# Reshaping a minibinder for a NUDIX hydrolase

The target is a NUDIX hydrolase from Alphaproteobacteria.

Target sequence: MASQETFVAQSGIIPYRNKGKDLEVLLITSVGSSRWILPKGHIEDGMSPRESATKEALEEAGVNGTVSTKKIGDYTYSKKEKKNGPIYKVDIYAMHVNFELEIWPEEGERRRKWMPIQEAIKSVNEKGLRSVIRHFSELMGK

Starting binder: MDTLRDGRHFMVEVLGAWIASNSAKKRKKGYEVLLSFREKYAEEVKNDPELKAKVERYLASYQ

Backbone model:
């Protein structure tokens, strides 16, 4: 744990729904590399991490819903193409989705896909992100 | 119930910010998405005068 490192702060959302007894989560593709990730971004001035994450879910994935009051996890990552670039720390909140737009702000720049949560875990390449999704699966008993 | 209304207002405020962006691409996309929102949620907009006023104001502001 890097208690003295400076992280670039981000927040994001794990959007979920219940489909019968199954738990599904919504993943989106990153711009450029087309990797499956969660909606996330920098925490904007004047917004809490939770509020900023909620905005990213709308902009990037076209969804909104009821967001957890506390983060359910976090992870770090770095951009591999930047040798000495910053380390990002992403606080993740859970969103029970009740709004989906068929046309949304970043449509055309990102794909989105609902997946059973175990498939989502297998689809994510970033280890930290995968661990957060796995943790969420355990919290939800799935 | 208040959560769903708050969510609709939040979405419209985000789209309004896109319509006011310095990026022509973002302005156009925000406008298109807000038009789609107004159609999809027409009854909710009709029944919420504050929301309706925001939707119409933001759409009218598109440049």
């Amino acid at each position: 744990m890097a208690s003295q490192e400076t992280f670039v702060a981000q927040s994001g959302i794990i959007p979920y729904r219940n489909k019968g007894k199954d738990l599904e989560v919504l993943l989106i593709t990153s711009v450029g590399s087309s990797r499956w990730i969660l909606p996330k971004g920098h925490i904007e001035d004047g917004m809490s991490p939770r509020e900023s994450a909620t905005k990213e879910a709308l902009e990037e994935a076209g969804v909104n819903g009821t967001v957890s009051t506390k983060k359910i996890g976090d992870y770090t990552y770095s951009k591999k193409e930047k040798k000495n670039g910053p380390i990002y720390k992403v606080d993740i909140y859970a969103m029970h989705v009740n709004f989906e737009l068929e046309i949304w702000p970043e449509e055309g720049e990102r794909r989105r896909k609902w997946m059973p949560i175990q498939e989502a875990i297998k689809s994510v390449n970033e280890k930290g992100l995968r661990s957060v999704i796995r943790h969420f699966s355990e919290l939800m008993g799935k | 119930m208040d959560t769903l209304r708050d969510g609709r207002h939040f979405m419209v405020e985000v789209l309004g910010a896109w319509i006011a962006s310095n990026s022509a691409k973002k302005r156009k996309k925000g406008y298109e998405v807000l038009l789609s929102f107004r159609e999809k949620y027409a009854e909710e907009v009709k029944n919420d005068p504050e929301l309706k006023a925001k939707v119409e104001r933001y759409l009218a502001s598109y440049q």

Nothing here is measured in a lab: both the structures and the effects on binding are computed predictions.

## Around the target's Pro105 and Phe99

With W18A/V33M in place, the binder is predicted to bind far worse than the starting design. Binder Trp18 originally hydrogen-bonds to target Glu59 and rests against Pro105 and Glu106, while binder Val33 meets the target loop from Ile103 to Pro105. The variant cannot be placed reliably. Losing the broad tryptophan ring is a plausible cause, though the longer methionine may also fit poorly.

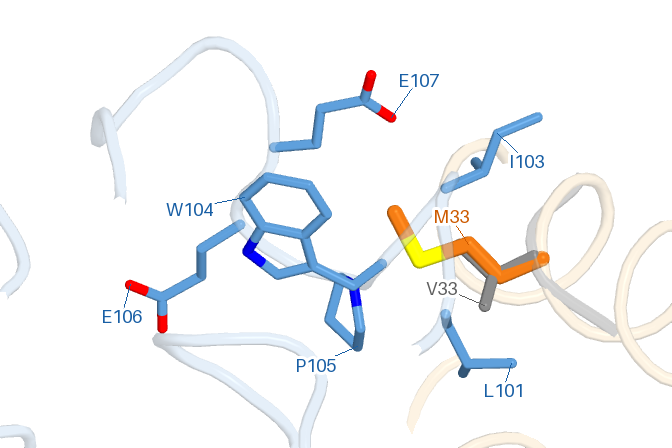
V33M overlaid on the earlier pose near target Ile103, Trp104 and Pro105, with the old side chain gray, the new one orange and target residues blue. These views use one predicted model apiece and draw its polar contacts as dashes; the description keeps to bonds found in a majority of the models.

Predicted affinity following R8E/L15N turns out lower. In a different pose, binder position 8 trades packing against target Phe99 for a hydrogen bond to Asn98, and position 15 loses its glancing contact with target Pro105. The new polar contact may not repay the lost packing.

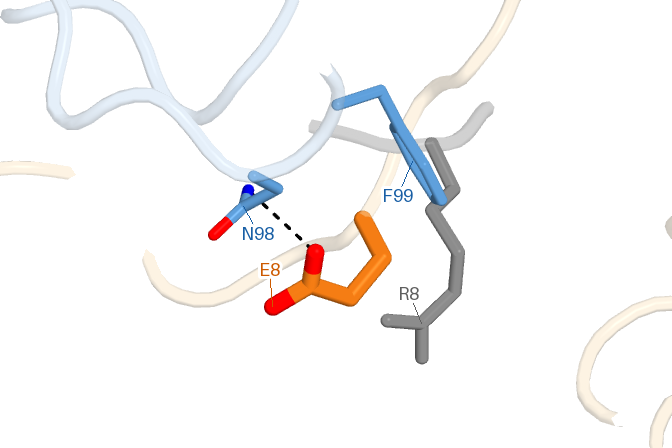
R8E beside target Asn98 and Phe99, with the old binder overlaid on the new pose.

L15K/K29M is worth a look, because it sharply impairs modelled binding. Binder Leu15 and Lys29 only graze the target's Pro105 loop beforehand, and no dependable pose emerges afterward, so the contacts don't explain the drop. The starting design remains the current lead.

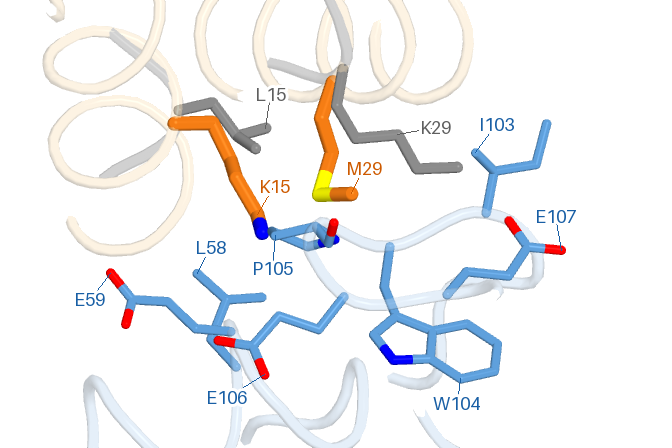
L15K/K29M overlaid on the earlier pose, near target Leu58, Glu59, Pro105 and Glu107.

## Along the target helix at Lys55 and Glu59

For V14Y/E32I, the direction of predicted binding is steeply upward, making this the current lead. Binder Val14 touched target Leu58 and Glu59; the larger Tyr14 reaches Met47 and Lys55 and both packs against and hydrogen-bonds to Glu59. Binder Ile32 finds a nonpolar partner in target Ile103, where Glu32 had no lasting contact.

The pose also shifts, pairing the backbones of binder Gly7 and target Gly65 while giving up some packing on target Leu101. Either substitution could drive the gain.

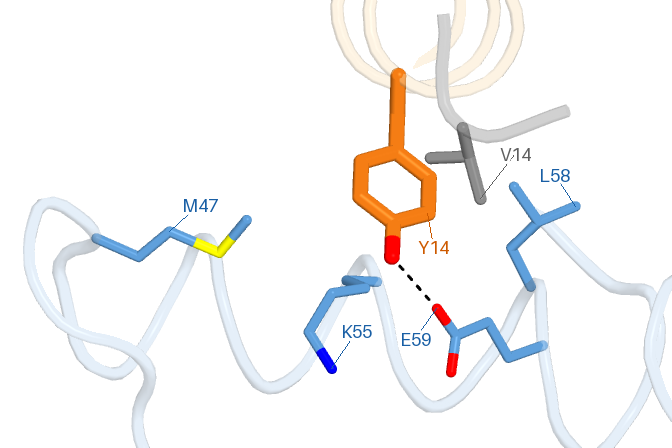
V14Y among target Met47, Lys55, Leu58 and Glu59.

With R8L/Y14H added, the binder is expected to bind better still, and both substitutions carry forward. Binder Leu8 keeps Arg8's contact with target Phe99, a natural partner for a nonpolar side chain, but not its backbone hydrogen bond to Asn64. Binder His14 lies against target Lys55 and Leu58, without tyrosine's bond to Glu59, which therefore seems dispensable. Another shift brings binder Leu4 and Met11 onto target Phe99.

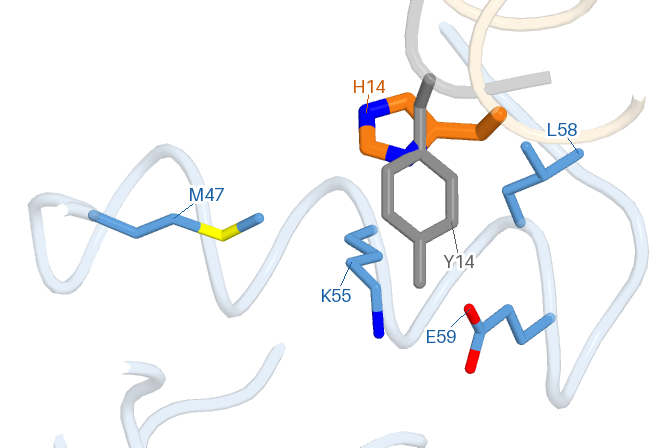
Y14H beside target Met47, Lys55, Leu58 and Glu59.

Computed affinity after L8H/F10W comes out lower than the current lead's. Binder His8 still meets target Phe99, and Trp10 adds target Leu58 and Asn64 to Phe10's partners, Thr54 and Lys55. Elsewhere, binder Phe37 leaves target Leu101, and binder Tyr41 loses its hydrogen bond to the target's Glu100 backbone. The bigger ring may fit awkwardly despite touching more, or polar histidine may suit Phe99 less than leucine does.

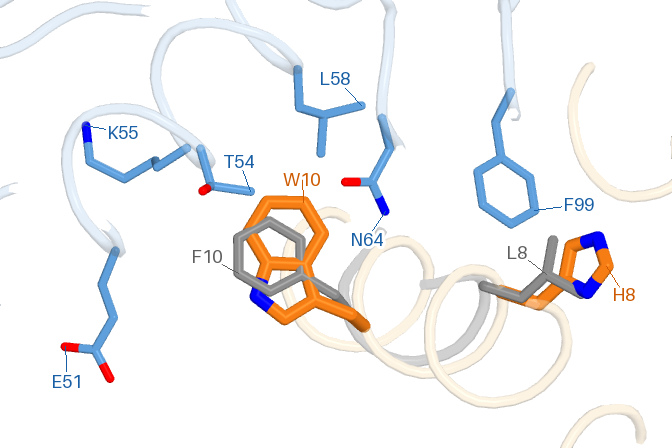
L8H/F10W with target Thr54, Lys55, Leu58, Asn64 and Phe99.

W18D/K40N deserves a look, because it greatly weakens predicted binding. Where binder Trp18 bonded to target Glu59 and covered Pro105, Asp18 puts a negative charge beside that glutamate, which probably repels it. Binder Lys40's salt bridge to target Glu102 and hydrogen bond to the Glu100 backbone also disappear, with Asn40 touching target Ile103 in a shifted pose.

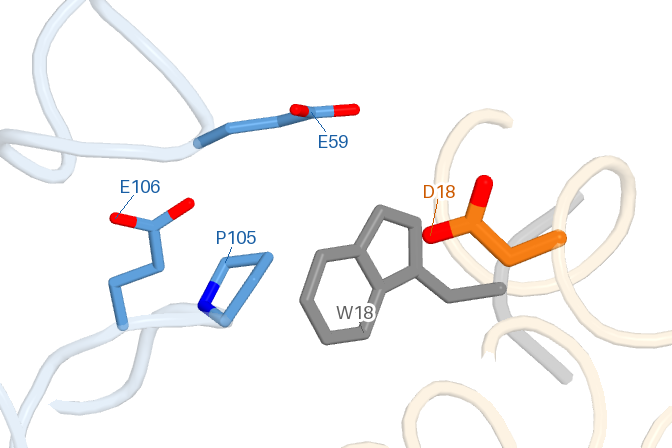
W18D near target Glu59, Pro105 and Glu106.

For H14M/K40M, predicted binding moves in neither direction appreciably, and the current lead stays. Binder Met14 covers target Lys55 and Leu58 just as histidine does. Binder Met40 exchanges lysine's polar bonds for packing against target Leu101, suggesting that the salt bridge is replaceable, unless the two substitutions offset each other. The binder's Phe37 and Tyr41 contacts lost with L8H/F10W vanish here too, so their loss alone is unlikely to explain that earlier drop.

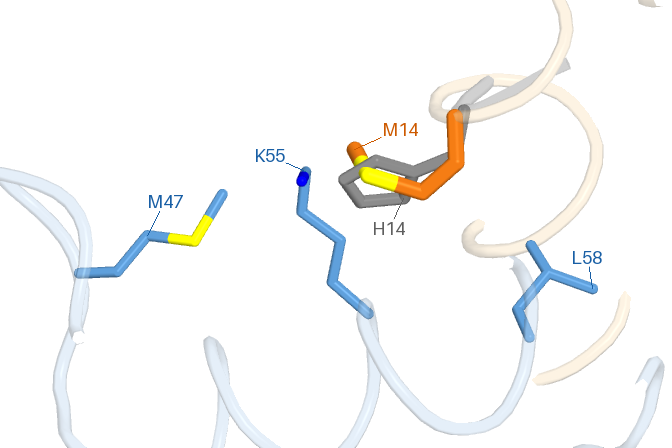
H14M beside target Met47, Lys55 and Leu58.

## The target strands at Asn64 and Phe99

With L4E/L8N in place, the binder is modelled to bind far worse. Binder Glu4 still touches target Asn98 and Phe99, and Asn8 still touches Phe99, but polar groups probably cover that aromatic ring less well than the leucines did. Binder Met11 also loses Phe99, and His14 loses target Leu58. New contacts at the binder's N-terminus, including a salt bridge from Asp2 to target Arg50, do not compensate.

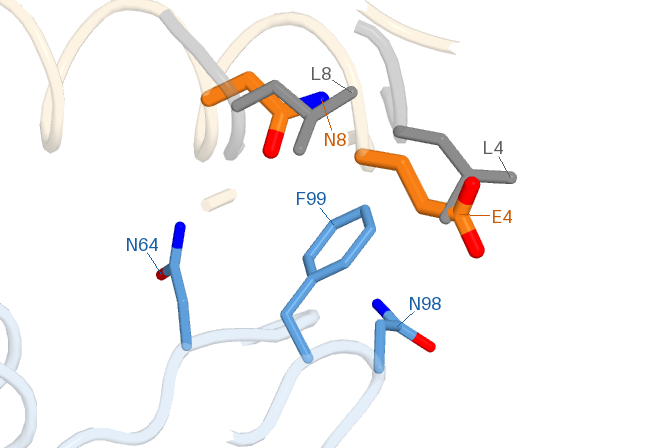
L4E/L8N with target Asn64, Asn98 and Phe99.

Expected affinity following M11R/K29Q is much lower, and the model settles on no trustworthy pose. In the current lead, binder Met11 nestles among target Leu58, Asn64 and Phe99, and binder Lys29 leans on target Pro105. Arginine's charge would likely be costly in methionine's largely nonpolar surroundings, although K29Q may contribute.

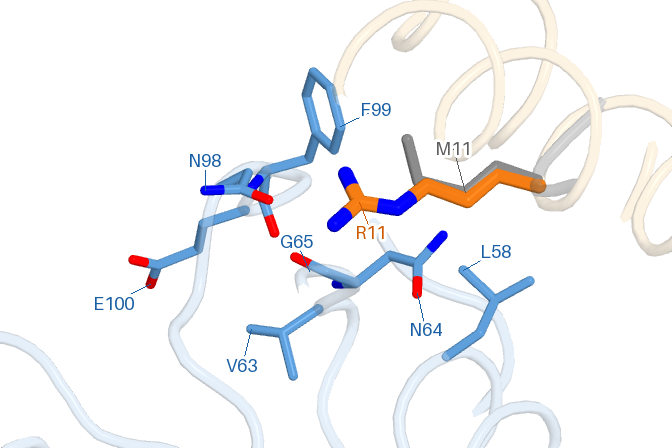
M11R overlaid on the earlier pose, among target Leu58, Asn64 and Phe99.

G7Q/S36F merits attention, because it improves predicted binding and becomes the current lead. Binder Gly7 offered only a backbone hydrogen bond to target Asn64. Gln7 keeps it, packs against Asn64, Gly65 and Phe99, and hydrogen-bonds to Thr66, Asn98 and the Gly65 backbone. An amide can both donate and accept hydrogen bonds, which seems to suit this polar patch.

Meanwhile, binder Phe36 spreads across target Leu101, Glu102 and Ile103, where serine reached only Ile103, and binder Lys29 gains a salt bridge to target Glu107. Neither substitution can be credited alone.

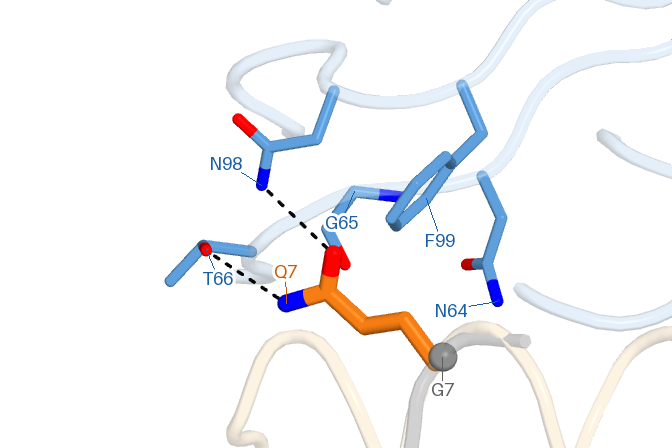
G7Q among target Asn64, Gly65, Thr66, Asn98 and Phe99.

For L4F/M11N, computed binding heads sharply downward. Binder Phe4 keeps leucine's partners, target Asn98 and Phe99. Binder Asn11 hydrogen-bonds to target Asn64 but no longer reaches Leu101, and binder Gln7 loses its bond to target Thr66. As with arginine, a polar residue may be a poor replacement for Met11, though the bulkier Phe4 could also matter.

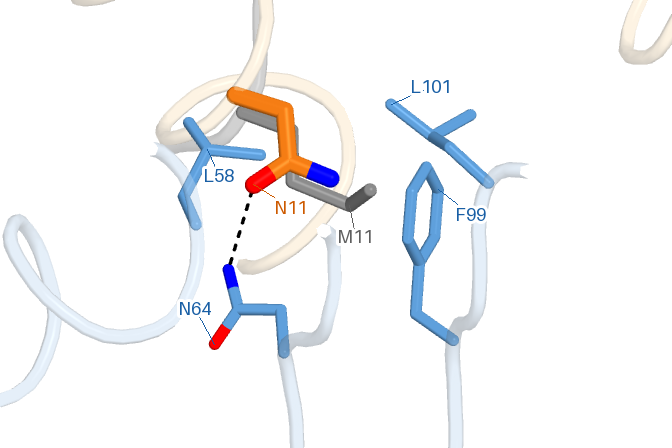
M11N with target Leu58, Asn64, Phe99 and Leu101.

## The target's Leu101 loop and its neighbors

With F36Q/K40R in place, the binder is predicted to bind much worse. Binder Gln36 still touches target Leu101 but replaces the ring's packing on Glu102 and Ile103 with hydrogen bonds to their backbone. Binder Arg40 abandons lysine's partners, target Glu100 and Glu102, for Asn98 and Phe99. The pose shifts and binder Leu4 loses those same two residues, suggesting that the new bonds come at the expense of the wider fit.

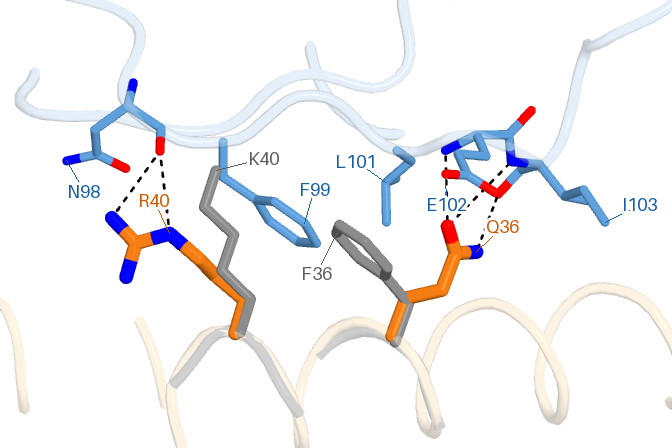
F36Q/K40R near target Asn98, Phe99 and Leu101 to Ile103, with the old binder overlaid on the new pose.

Modelled affinity after F10R/M11L turns out far lower, with no reliable placement of the binder. Binder Phe10 had rested on target Thr54 and Lys55, so arginine could bring like charges together. Leu11 remains nonpolar, but its branched shape may not reproduce methionine's reach from target Leu58 to Leu101.

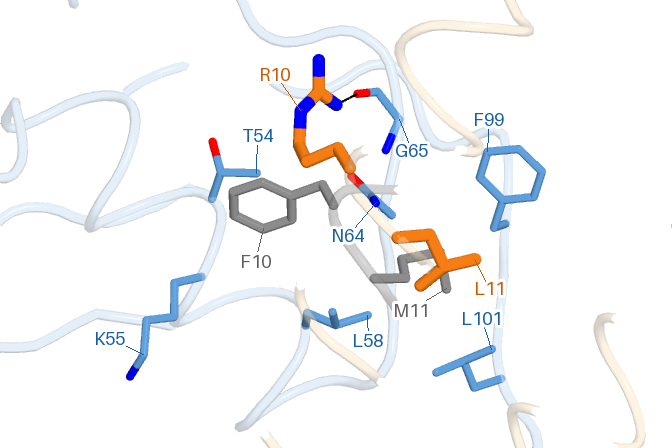
F10R/M11L with target Thr54, Lys55, Leu58, Phe99 and Leu101.

Q7F/K25E is worth examining, because it severely impairs expected binding. Binder Phe7 retains the backbone bond to target Asn64 and lies against Gly65, Thr66 and Phe99, but cannot make glutamine's side-chain hydrogen bonds. Reversing binder Lys25's charge removes its salt bridge to target Glu109. Binder Leu4, Leu8 and Met11 also lose some packing, so the damage may have several sources.

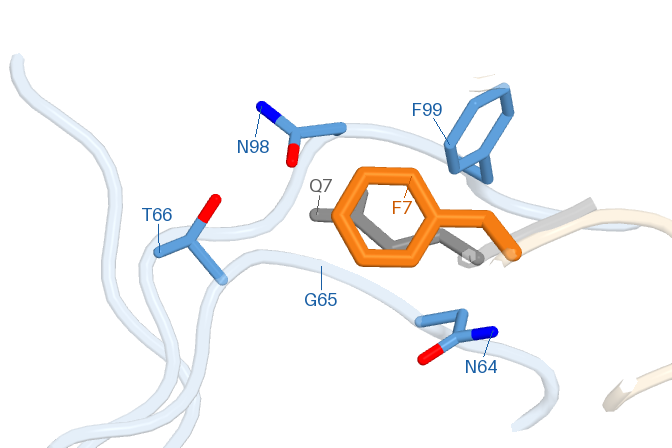
Q7F among target Asn64, Gly65, Thr66, Asn98 and Phe99.

For L8R/Y41R, the predicted direction is steeply downward, and the binder's position becomes uncertain. Binder Leu8 had covered target Phe99, while Tyr41 packed against target Phe99 and Leu101 and bonded to the Glu100 backbone. Earlier designs dock with Arg8, which casts suspicion on losing the tyrosine ring, though Y41R is not tested alone.

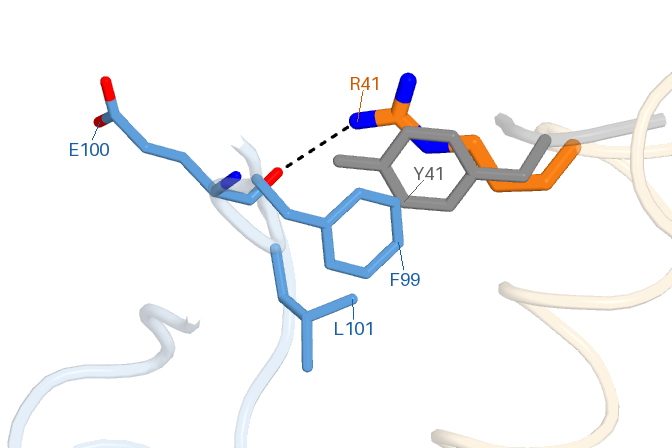
Y41R beside target Phe99, Glu100 and Leu101.

## The whole interface

The best design carries G7Q/R8L/V14H/E32I/S36F. It has a confidently modelled interface and is predicted to bind far better than the start.

Final binder: MDTLRDQLHFMVEHLGAWIASNSAKKRKKGYIVLLFFREKYAEEVKNDPELKAKVERYLASYQ

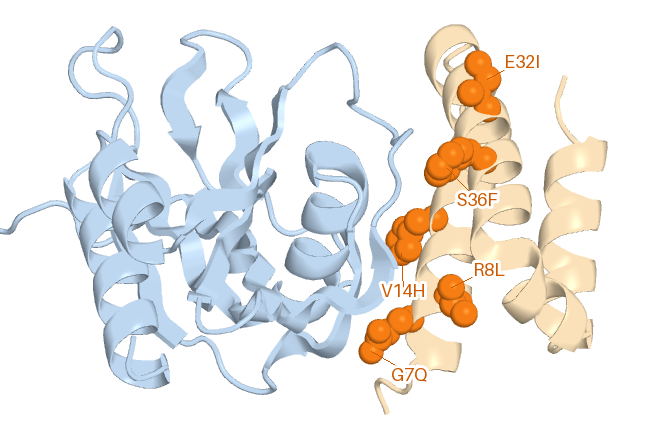
The final complex, with the target pale blue, the binder pale orange and side chains that differ from the start as orange spheres.

The predictions favor nonpolar cover over the target's Leu58, Phe99 and Leu101, supplied by binder Leu4, Leu8, Met11 and Tyr41. Beside that patch, they favor an amide at binder position 7 that can hydrogen-bond to the target strands. Aromatic rings at binder positions 10 and 18 appear to suit the target helix and Pro105, while binder Val33 and Phe36 cover the loop around target Ile103.

Binder Lys25 and Lys29 complement the target's acidic Glu109 and Glu107. Binder positions 14 and 40 look more forgiving, accepting methionine together.

Because the substitutions come in pairs, these preferences remain inferences. Taken together, the predictions argue against putting charged or small polar residues at the main packing positions, placing acids near target glutamates, or trading nonpolar cover for an extra hydrogen bond.